Q: How can a small helical protein hold on to a surface where arginine-rich loops surround aromatic side chains? That is the problem posed by this site on an ASCH domain-containing protein from an unclassified Microbacterium.

The target sequence: MASRDRSSLCAPLRQPCSMMCCGVVGRGTKVARTLFLSVKPRYARSILEGRKTAEVRRRFPDVPVGTVVVLYSSSPERAILGTVRVKQAVRVDPSQVWERFSDVIDIDEEALTEYLAGAEASTVLEVEEPETWVRPVSLRSLRDLLGMEPPQSFRYLVPDQVALIRGGGDFN

The starting minibinder, of 63 residues: NSDEEEMMDLFNEMMQNIDTMTEEEFISNFNLFMEYLKDMPDEEIKKKYMEKMMKLKEEFKKR

Co-folded model of the target and the binder:
Amino acid sequence: MASRDRSSLCAPLRQPCSMMCCGVVGRGTKVARTLFLSVKPRYARSILEGRKTAEVRRRFPDVPVGTVVVLYSSSPERAILGTVRVKQAVRVDPSQVWERFSDVIDIDEEALTEYLAGAEASTVLEVEEPETWVRPVSLRSLRDLLGMEPPQSFRYLVPDQVALIRGGGDFN
Amino acid sequence: NSDEEEMMDLFNEMMQNIDTMTEEEFISNFNLFMEYLKDMPDEEIKKKYMEKMMKLKEEFKKR
Repeated sequence: MASRDRSSLCAPLRQPCSMMCCGVVGRGTKVARTLFLSVKPRYARSILEGRKTAEVRRRFPDVPVGTVVVLYSSSPERAILGTVRVKQAVRVDPSQVWERFSDVIDIDEEALTEYLAGAEASTVLEVEEPETWVRPVSLRSLRDLLGMEPPQSFRYLVPDQVALIRGGGDFN
Repeated sequence: NSDEEEMMDLFNEMMQNIDTMTEEEFISNFNLFMEYLKDMPDEEIKKKYMEKMMKLKEEFKKR
């Protein structure tokens, strides 16, 4: 089940630098992207504590194995808590999700059924290597460091952005 | 409509990252965007965002 909190406030100005990360070679060079996900606090903690090893989404992009995922715990917590790594992203018929994944999604069957109601497809994002950061990064720090709002569903981060938020909002 | 807001968020994300996206990433996000449009009930919004996405696709090809 995708547990996300909607943020209605977008930053009025976004001025991302043109990030030519990871490649000195021209176009077609892969940039190492990190996924940035919003998840409800209960599920974010379940993922980071290892009880939930799969996240279910109704609509989701293709995600390479090994992709790093930065987890934003939505309202009321409103903070980045840590990371996981994508083990596998599997396109799954919504009717098959409970049978195949009920033991790793930490969601009861009724909630999953409600979430997937009407969906023609779903993605099960299996994750591994949870890392809880020593210092959570608050929404305020995210805005100050990156000029960025948390995702509605997902966003991308590049290595320089990840390095900034891992620094824990710098000093003080 | 939360689906419309998610679709718009995706469009903006693609636009902001267009210079650094690989073709594989662009195609994946493009296809995802089309899934949102398929389910969009308002035909005027559908037409508007189809047009916007086709322009973005052309921009991607030119980079």

A: Charges and polar groups need partners to make up for the water they lose, while aromatic rings suit nonpolar neighbours. The binder faces the site mainly with its first two helices and the loop between them. All structures and binding outcomes here are computed, not measured. Each candidate is compared with the parent, the best design so far.

Q: What does Glu6Ala + Arg63Gln do?

A: Computed binding goes up, and this becomes the parent. At the binder's tail, Arg63 only grazes the target's Arg27, whereas neutral Gln63 lies against it and forms a hydrogen bond, which may help. Position 6, in the first helix, makes little contact either way. The pose also shifts, moving the binder's Asp3 from the target's Arg59 to Arg58, so the cause is uncertain.

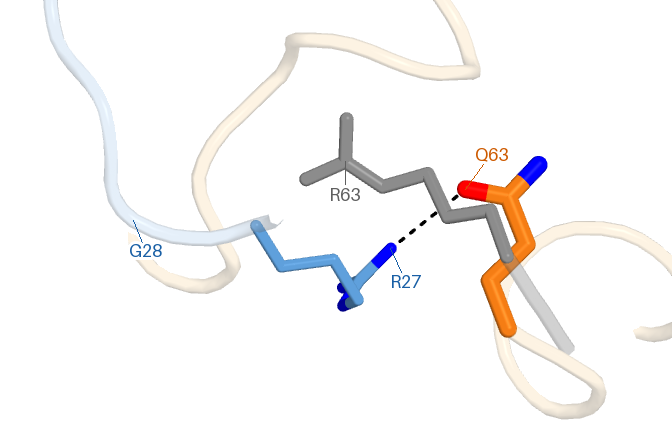
Arg63Gln near the target's Arg27 and Gly28, with the old side chain gray, the new one orange and target residues blue. Here and below, any dashes link polar atoms that lie close in one sampled model; the text follows the consensus of the predictions, so the two can differ.

Q: And Asp3Lys + Asp19Asn?

A: The predicted effect is strongly negative, and no reliable complex emerges. In the parent, Asp3 forms a salt bridge with the target's Arg58, which lysine would probably repel. The binder's loop residue Asp19 has little contact to lose, but its share is unknown.

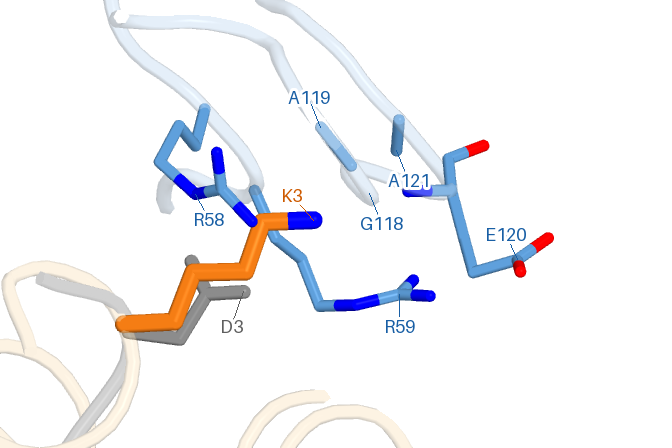
Asp3Lys laid onto the parent's pose, near the target's Arg58, Arg59 and Glu120.

Q: How does Ala6Arg + Asp39Glu fare?

A: It is far inferior by the score, with no dependable placement. Arg6 puts a long, positive side chain where alanine skims the target's Ser153 and Phe154. Glu39, in the second helix, retains the charge that pairs with the target's Arg59, so the arginine seems the likelier cause.

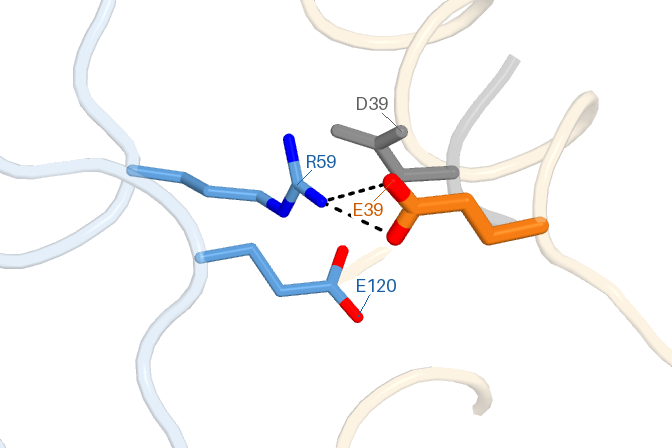
Asp39Glu with the target's Arg59 and Glu120.

Q: What about Ala6Glu + Asn17Ile + Glu35Asp?

A: This candidate is predicted to bind more tightly and becomes the parent. Asn17, late in the first helix, has no lasting contact, but Ile17 rests against the target's Arg33 and Tyr156. Its branched hydrocarbon plausibly suits the ring and the arginine's carbon chain. The restored Glu6 meets the target's Ser153, and the shorter Asp35 keeps a salt bridge to Arg59. In the shifted pose, the binder's Asp3 also returns to Arg59. No single change can take the credit.

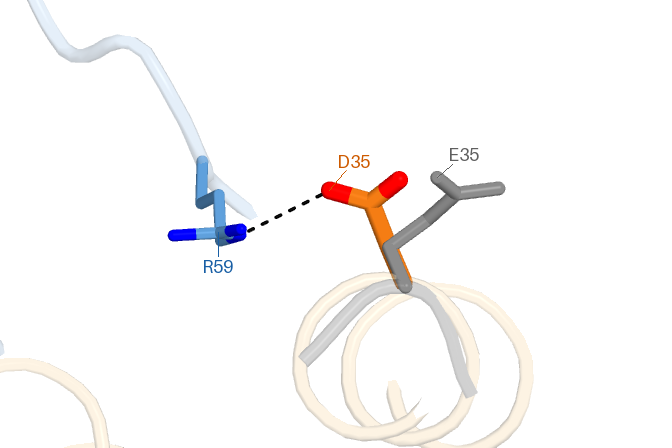
Glu35Asp beside the target's Arg59, with the old binder laid onto the new pose.

Q: What comes of Gln16Glu + Asn29Leu + Lys61Leu?

A: Computed binding stays about level, so the parent stands. Glu16 loses glutamine's hydrogen bond to the target's Arg155, despite its complementary charge. Leu29, in the second helix, trades a hydrogen bond to the target's Tyr156 for light contact with that ring and Pro61. The binder's Ser28 gains a hydrogen bond to the target's Asp62, perhaps offsetting the losses. Position 61, in the third helix, stays off the interface.

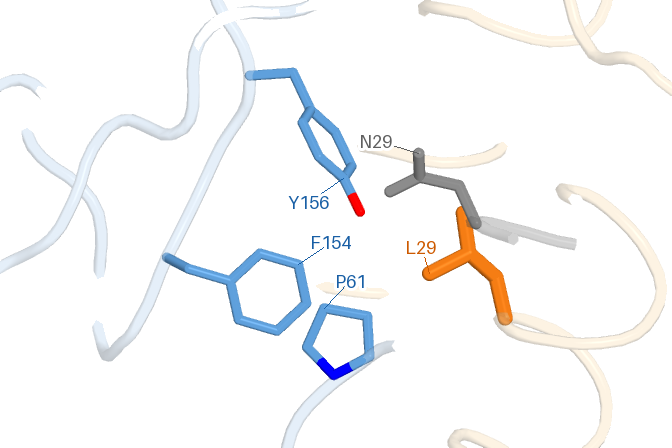
Asn29Leu among the target's Pro61, Phe154 and Tyr156.

Q: And Asp9His + Glu25Asp + Phe30Trp?

A: Computed binding falls steeply, and the binder finds no convincing pose. In the parent, Asp9 hydrogen-bonds to the backbone of the target's Gln152, and Glu25 forms a salt bridge with its Arg33. A bulky histidine and a shorter acid may miss those partners. Phe30 makes no stable target contact, but tryptophan could disturb the binder's own packing.

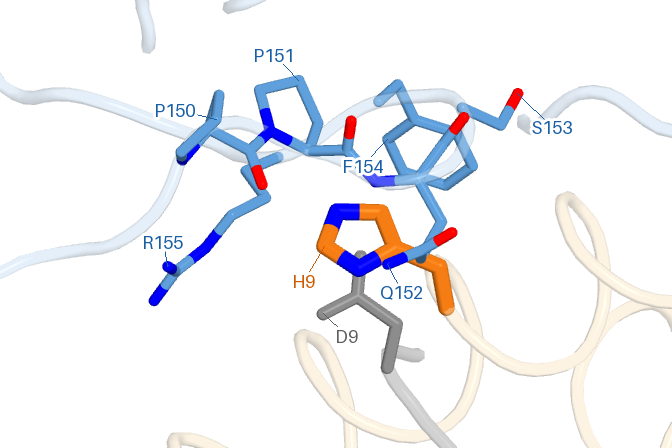
Asp9His laid onto the parent's pose, near the target's Gln152, Ser153 and Arg155.

Q: What happens with Glu13Asp + Asp39Glu?

A: The predicted effect is roughly neutral, and the parent stays. In the first helix, Asp13 keeps glutamate's salt bridge to the target's Arg155 and its hydrogen bond to the Tyr156 backbone. Glu39 still pairs with the target's Arg59, although the binder's Asp35 lets go of it as the pose shifts. Both changed positions appear to accept either acid.

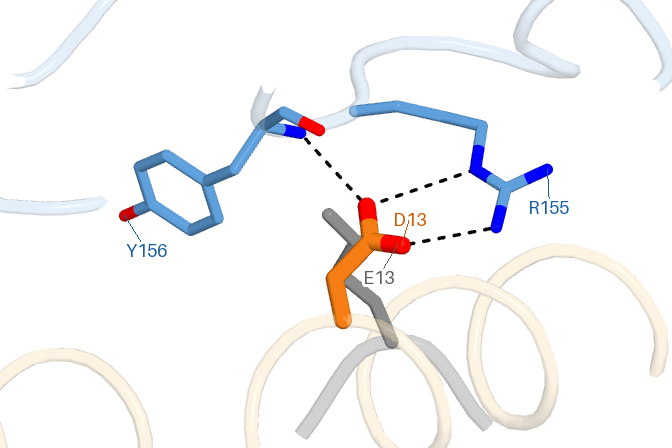
Glu13Asp with the target's Arg155 and Tyr156.

Q: How about Glu25Phe + Phe30Tyr + Asp35Leu?

A: It is predicted to bind far more weakly, without a trustworthy pose. Two acids of the second helix turn nonpolar, which rules out their salt bridges to the target's Arg33 and Arg59. That probably matters more than the hydroxyl added at binder position 30.

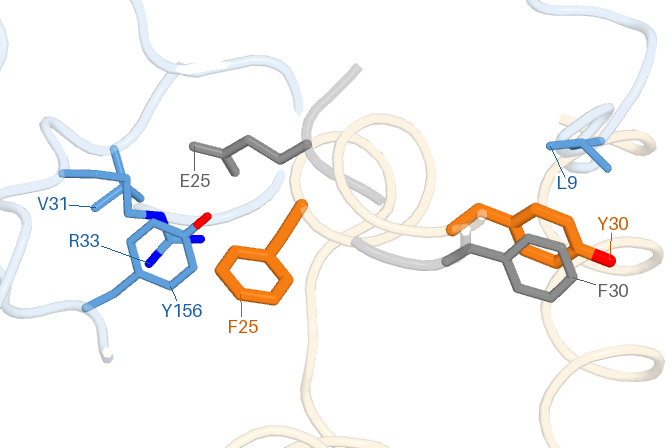
Glu25Phe + Phe30Tyr laid onto the parent's pose, near the target's Val31, Arg33 and Tyr156.

Q: And Glu13Pro + Glu25Lys + Lys61Ile?

A: By the score, this is much inferior. Pro13 still lies against the target's Arg155 and Tyr156, but forms neither the salt bridge nor the hydrogen bond, and proline tends to bend a helix. Lys25 leaves the target's Arg33 for Pro64 in a shifted pose, as charge repulsion would suggest. Ile61 makes only glancing contact.

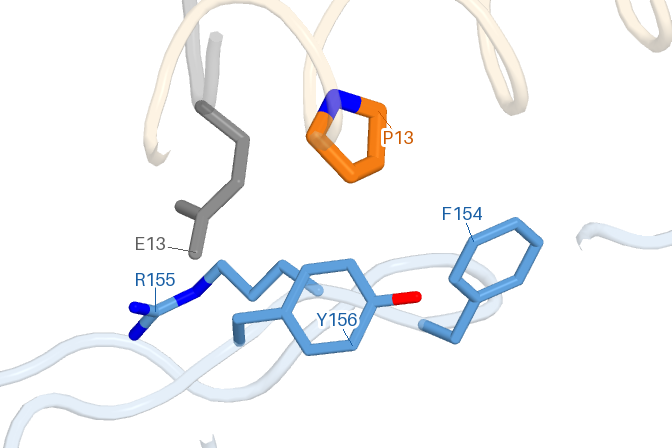
Glu13Pro against the target's Phe154, Arg155 and Tyr156.

Q: What does Thr20Gln + Glu25Asp + Ile27Gln do?

A: Computed binding drops sharply, leaving no credible complex. The parent's loop residue Thr20 sits on the target's Val31 and hydrogen-bonds to Arg33 through both backbone and side chain. Lengthening it while shortening Glu25 may disrupt the hold on that arginine from two sides. Ile27 has no regular target contact, so any effect there may be on the binder's fold.

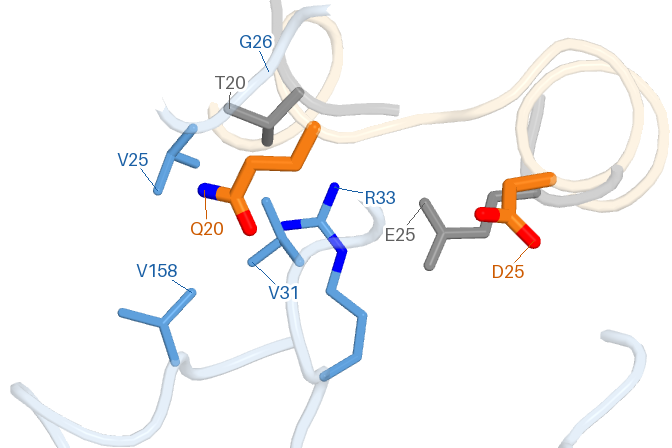
Thr20Gln + Glu25Asp laid onto the parent's pose, near the target's Val31 and Arg33.

Q: What about Glu6Asp + Glu25Pro + Lys61Arg?

A: The predicted effect is heavily negative, and the placement is unreliable. Pro25 cannot pair with the target's Arg33 and may distort the second helix. Shortening Glu6, which touches the target's Ser153, and swapping one base for another away from the interface look milder.

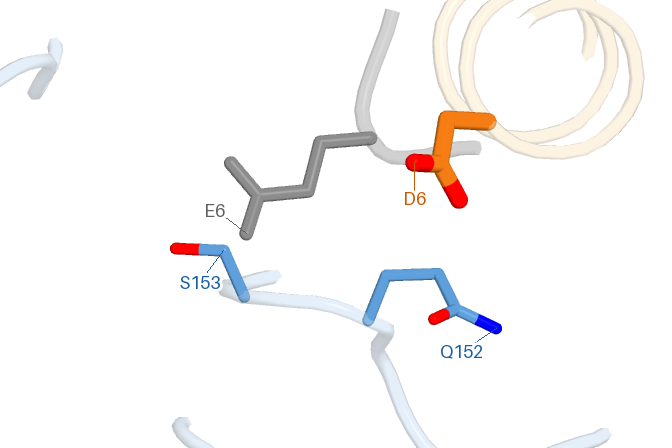
Glu6Asp laid onto the parent's pose, beside the target's Gln152 and Ser153.

Q: And Ser2Gln + Asn29Leu + Gln63Arg?

A: It is superior by the score and becomes the parent. Leu29 again gives up the hydrogen bond to the target's Tyr156, lightly touching that residue, Pro61 and Phe154. The binder's Ser28 again gains a hydrogen bond to the target's Asp62. With the pose shifted, Gln2 brushes the target's Gln152 and Glu6 settles against it. Arg63 lies on the target's Arg27 despite their like charges. Since Leu29 also appears in a neutral candidate, the gain cannot be pinned on it.

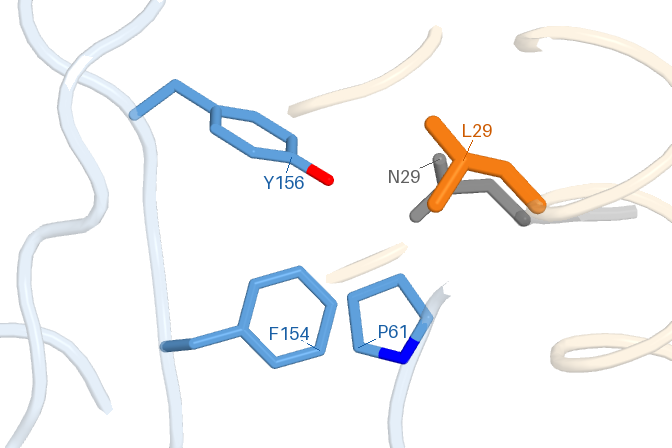
Asn29Leu beside the target's Pro61, Phe154 and Tyr156.

Q: How does Gln16Phe + Phe60Tyr + Arg63Lys fare?

A: Computed binding goes down a long way. Position 16 swaps a faint contact with the target's Arg155 for one with Gln161. Tyr60 gains packing and a backbone hydrogen bond at the target's Arg27, which Lys63 still touches. The binder's Leu10 loses the target's Phe154, but these contacts hardly explain so large a fall.

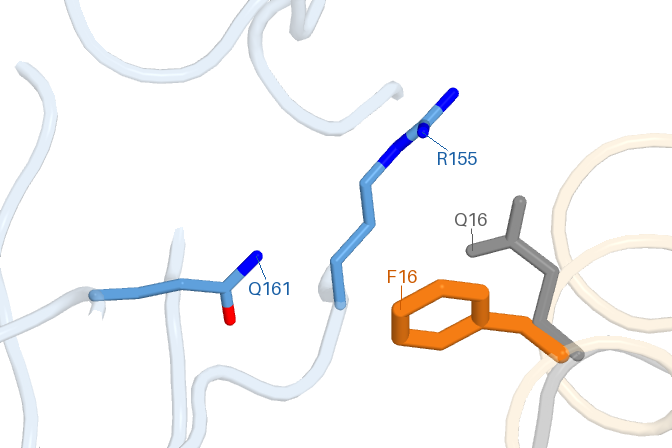
Gln16Phe near the target's Arg155 and Gln161.

Q: What comes of Leu32Met + Asp35Gly?

A: Much weaker binding is predicted. Met32 touches the same target residues as leucine: Arg59, Phe60, Pro61 and Phe154. Gly35 replaces the salt bridge to Arg59 with a backbone hydrogen bond, and the binder's Asp3 loses that arginine too. Lost charge pairing and a more flexible second helix are plausible causes, though methionine may also fit less well.

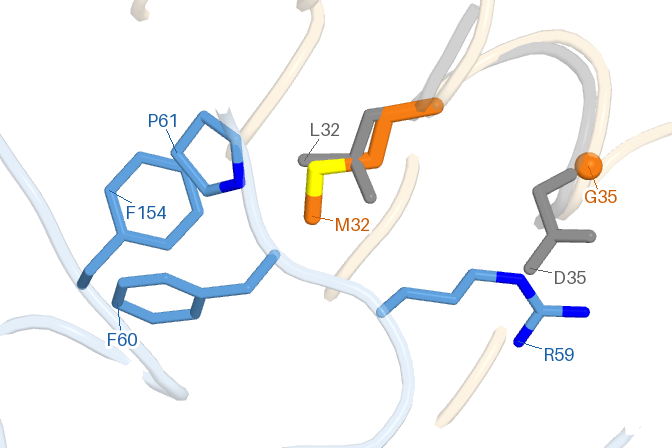
Leu32Met + Asp35Gly with the target's Arg59, Phe60, Pro61 and Phe154.

Q: And Ser28Pro + Asp39Glu + Arg63Ala?

A: The candidate is far inferior by the score, with no well-defined pose. The parent's Ser28 hydrogen-bonds to the backbone and side chain of the target's Asp62. Proline has no donor and strains a helix, making it the main suspect, since Glu39 is tolerated in an earlier candidate. Ala63 may also lose the contact with the target's Arg27.

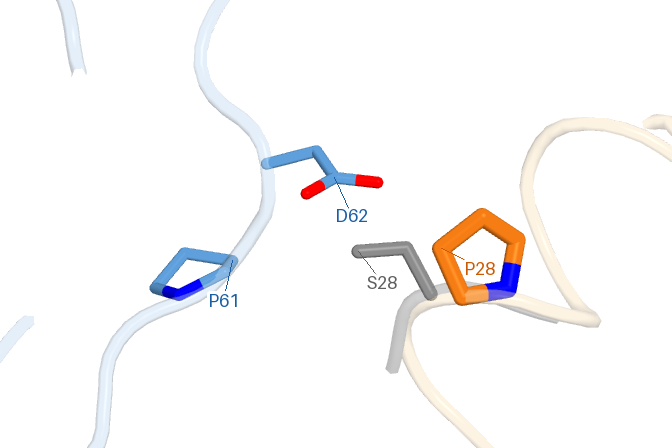
Ser28Pro laid onto the parent's pose, beside the target's Pro61 and Asp62.

Q: What about Gln2Thr + Glu25Leu + Glu59Gln?

A: The predicted effect is strongly negative. The binder takes a different pose, with Leu25 against the target's Arg45 and Glu49 instead of Arg33, which suggests that the lost salt bridge helps set its position. Thr2 drops a slight contact with the target's Gln152, and binder position 59 stays clear of the interface.

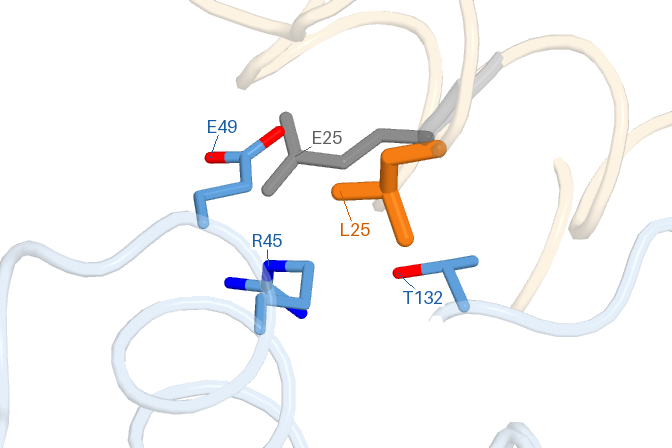
Glu25Leu near the target's Arg45, Glu49 and Thr132, with the old binder laid onto the new pose.

Q: What happens with Asp19Asn + Phe60Leu + Lys62Arg?

A: Computed binding goes down. Asp19 grazes the target's Arg27, whereas neutral Asn19 grazes Val25, so a weak attraction may be lost. Neither third-helix position holds the target, yet the pose shifts and the binder's Leu10 leaves the target's Phe154. The cause is unclear.

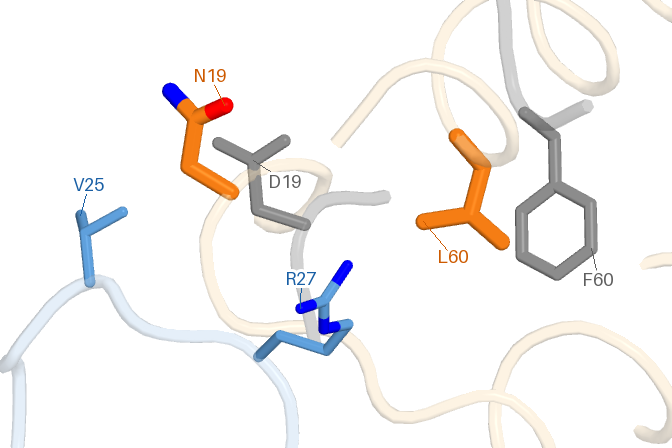
Asp19Asn + Phe60Leu, with the target's Val25 and Arg27.

Q: And Asp3Arg + Asp19Asn + Glu59Asp?

A: It is predicted to bind much more weakly. Arg3 turns a salt bridge with the target's Arg59 into a meeting of like charges, and the first helix loses contacts with the target's Gln152 as the pose shifts. Neither Asn19 nor Asp59 holds the target. Repulsion would fit the Lys3 result too, although both candidates also carry Asn19.

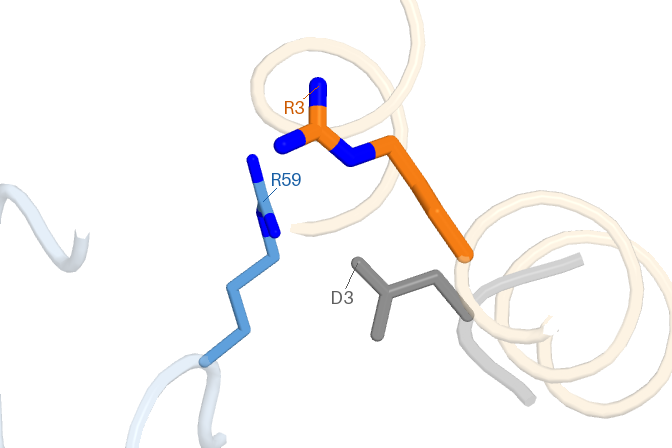
Asp3Arg beside the target's Arg59.

Q: Which design comes out best overall?

A: The parent formed by Ser2Gln + Asn29Leu + Gln63Arg. It is predicted to bind far more tightly than the start, with a confidently modelled interface. Positions 6 and 63 are back to their original residues, so the net change is Ser2Gln + Asn17Ile + Asn29Leu + Glu35Asp.

Its sequence: NQDEEEMMDLFNEMMQIIDTMTEEEFISLFNLFMDYLKDMPDEEIKKKYMEKMMKLKEEFKKR

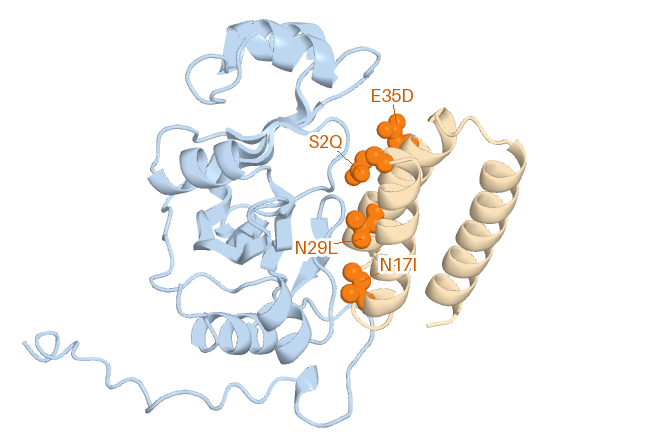
The final complex, with the target pale blue, the binder pale orange and side chains that differ from the start as orange spheres.

Q: What does this target want from a binder?

A: The predictions favor acids facing its arginines: binder positions 3, 35 and 39 at Arg59, 13 at Arg155, and 25 at Arg33. Either acid seems to serve at 13 and 39. Glutamate is the choice at 25, where every replacement, even aspartate, comes with a large predicted loss, though always alongside other changes.

They also favor nonpolar side chains on the aromatic patch, with the binder's Leu10 and Leu32 on the target's Phe154, and Ile17 on Tyr156 and Arg33. Small polar residues complete the interface: the binder's Asp9, Thr20 and Ser28 hydrogen-bond to the target's Gln152, Arg33 and Asp62, respectively. The modelled results argue against positive charge at binder positions 3 and 25, proline or glycine in the contacting helices, and trading paired acids for nonpolar bulk.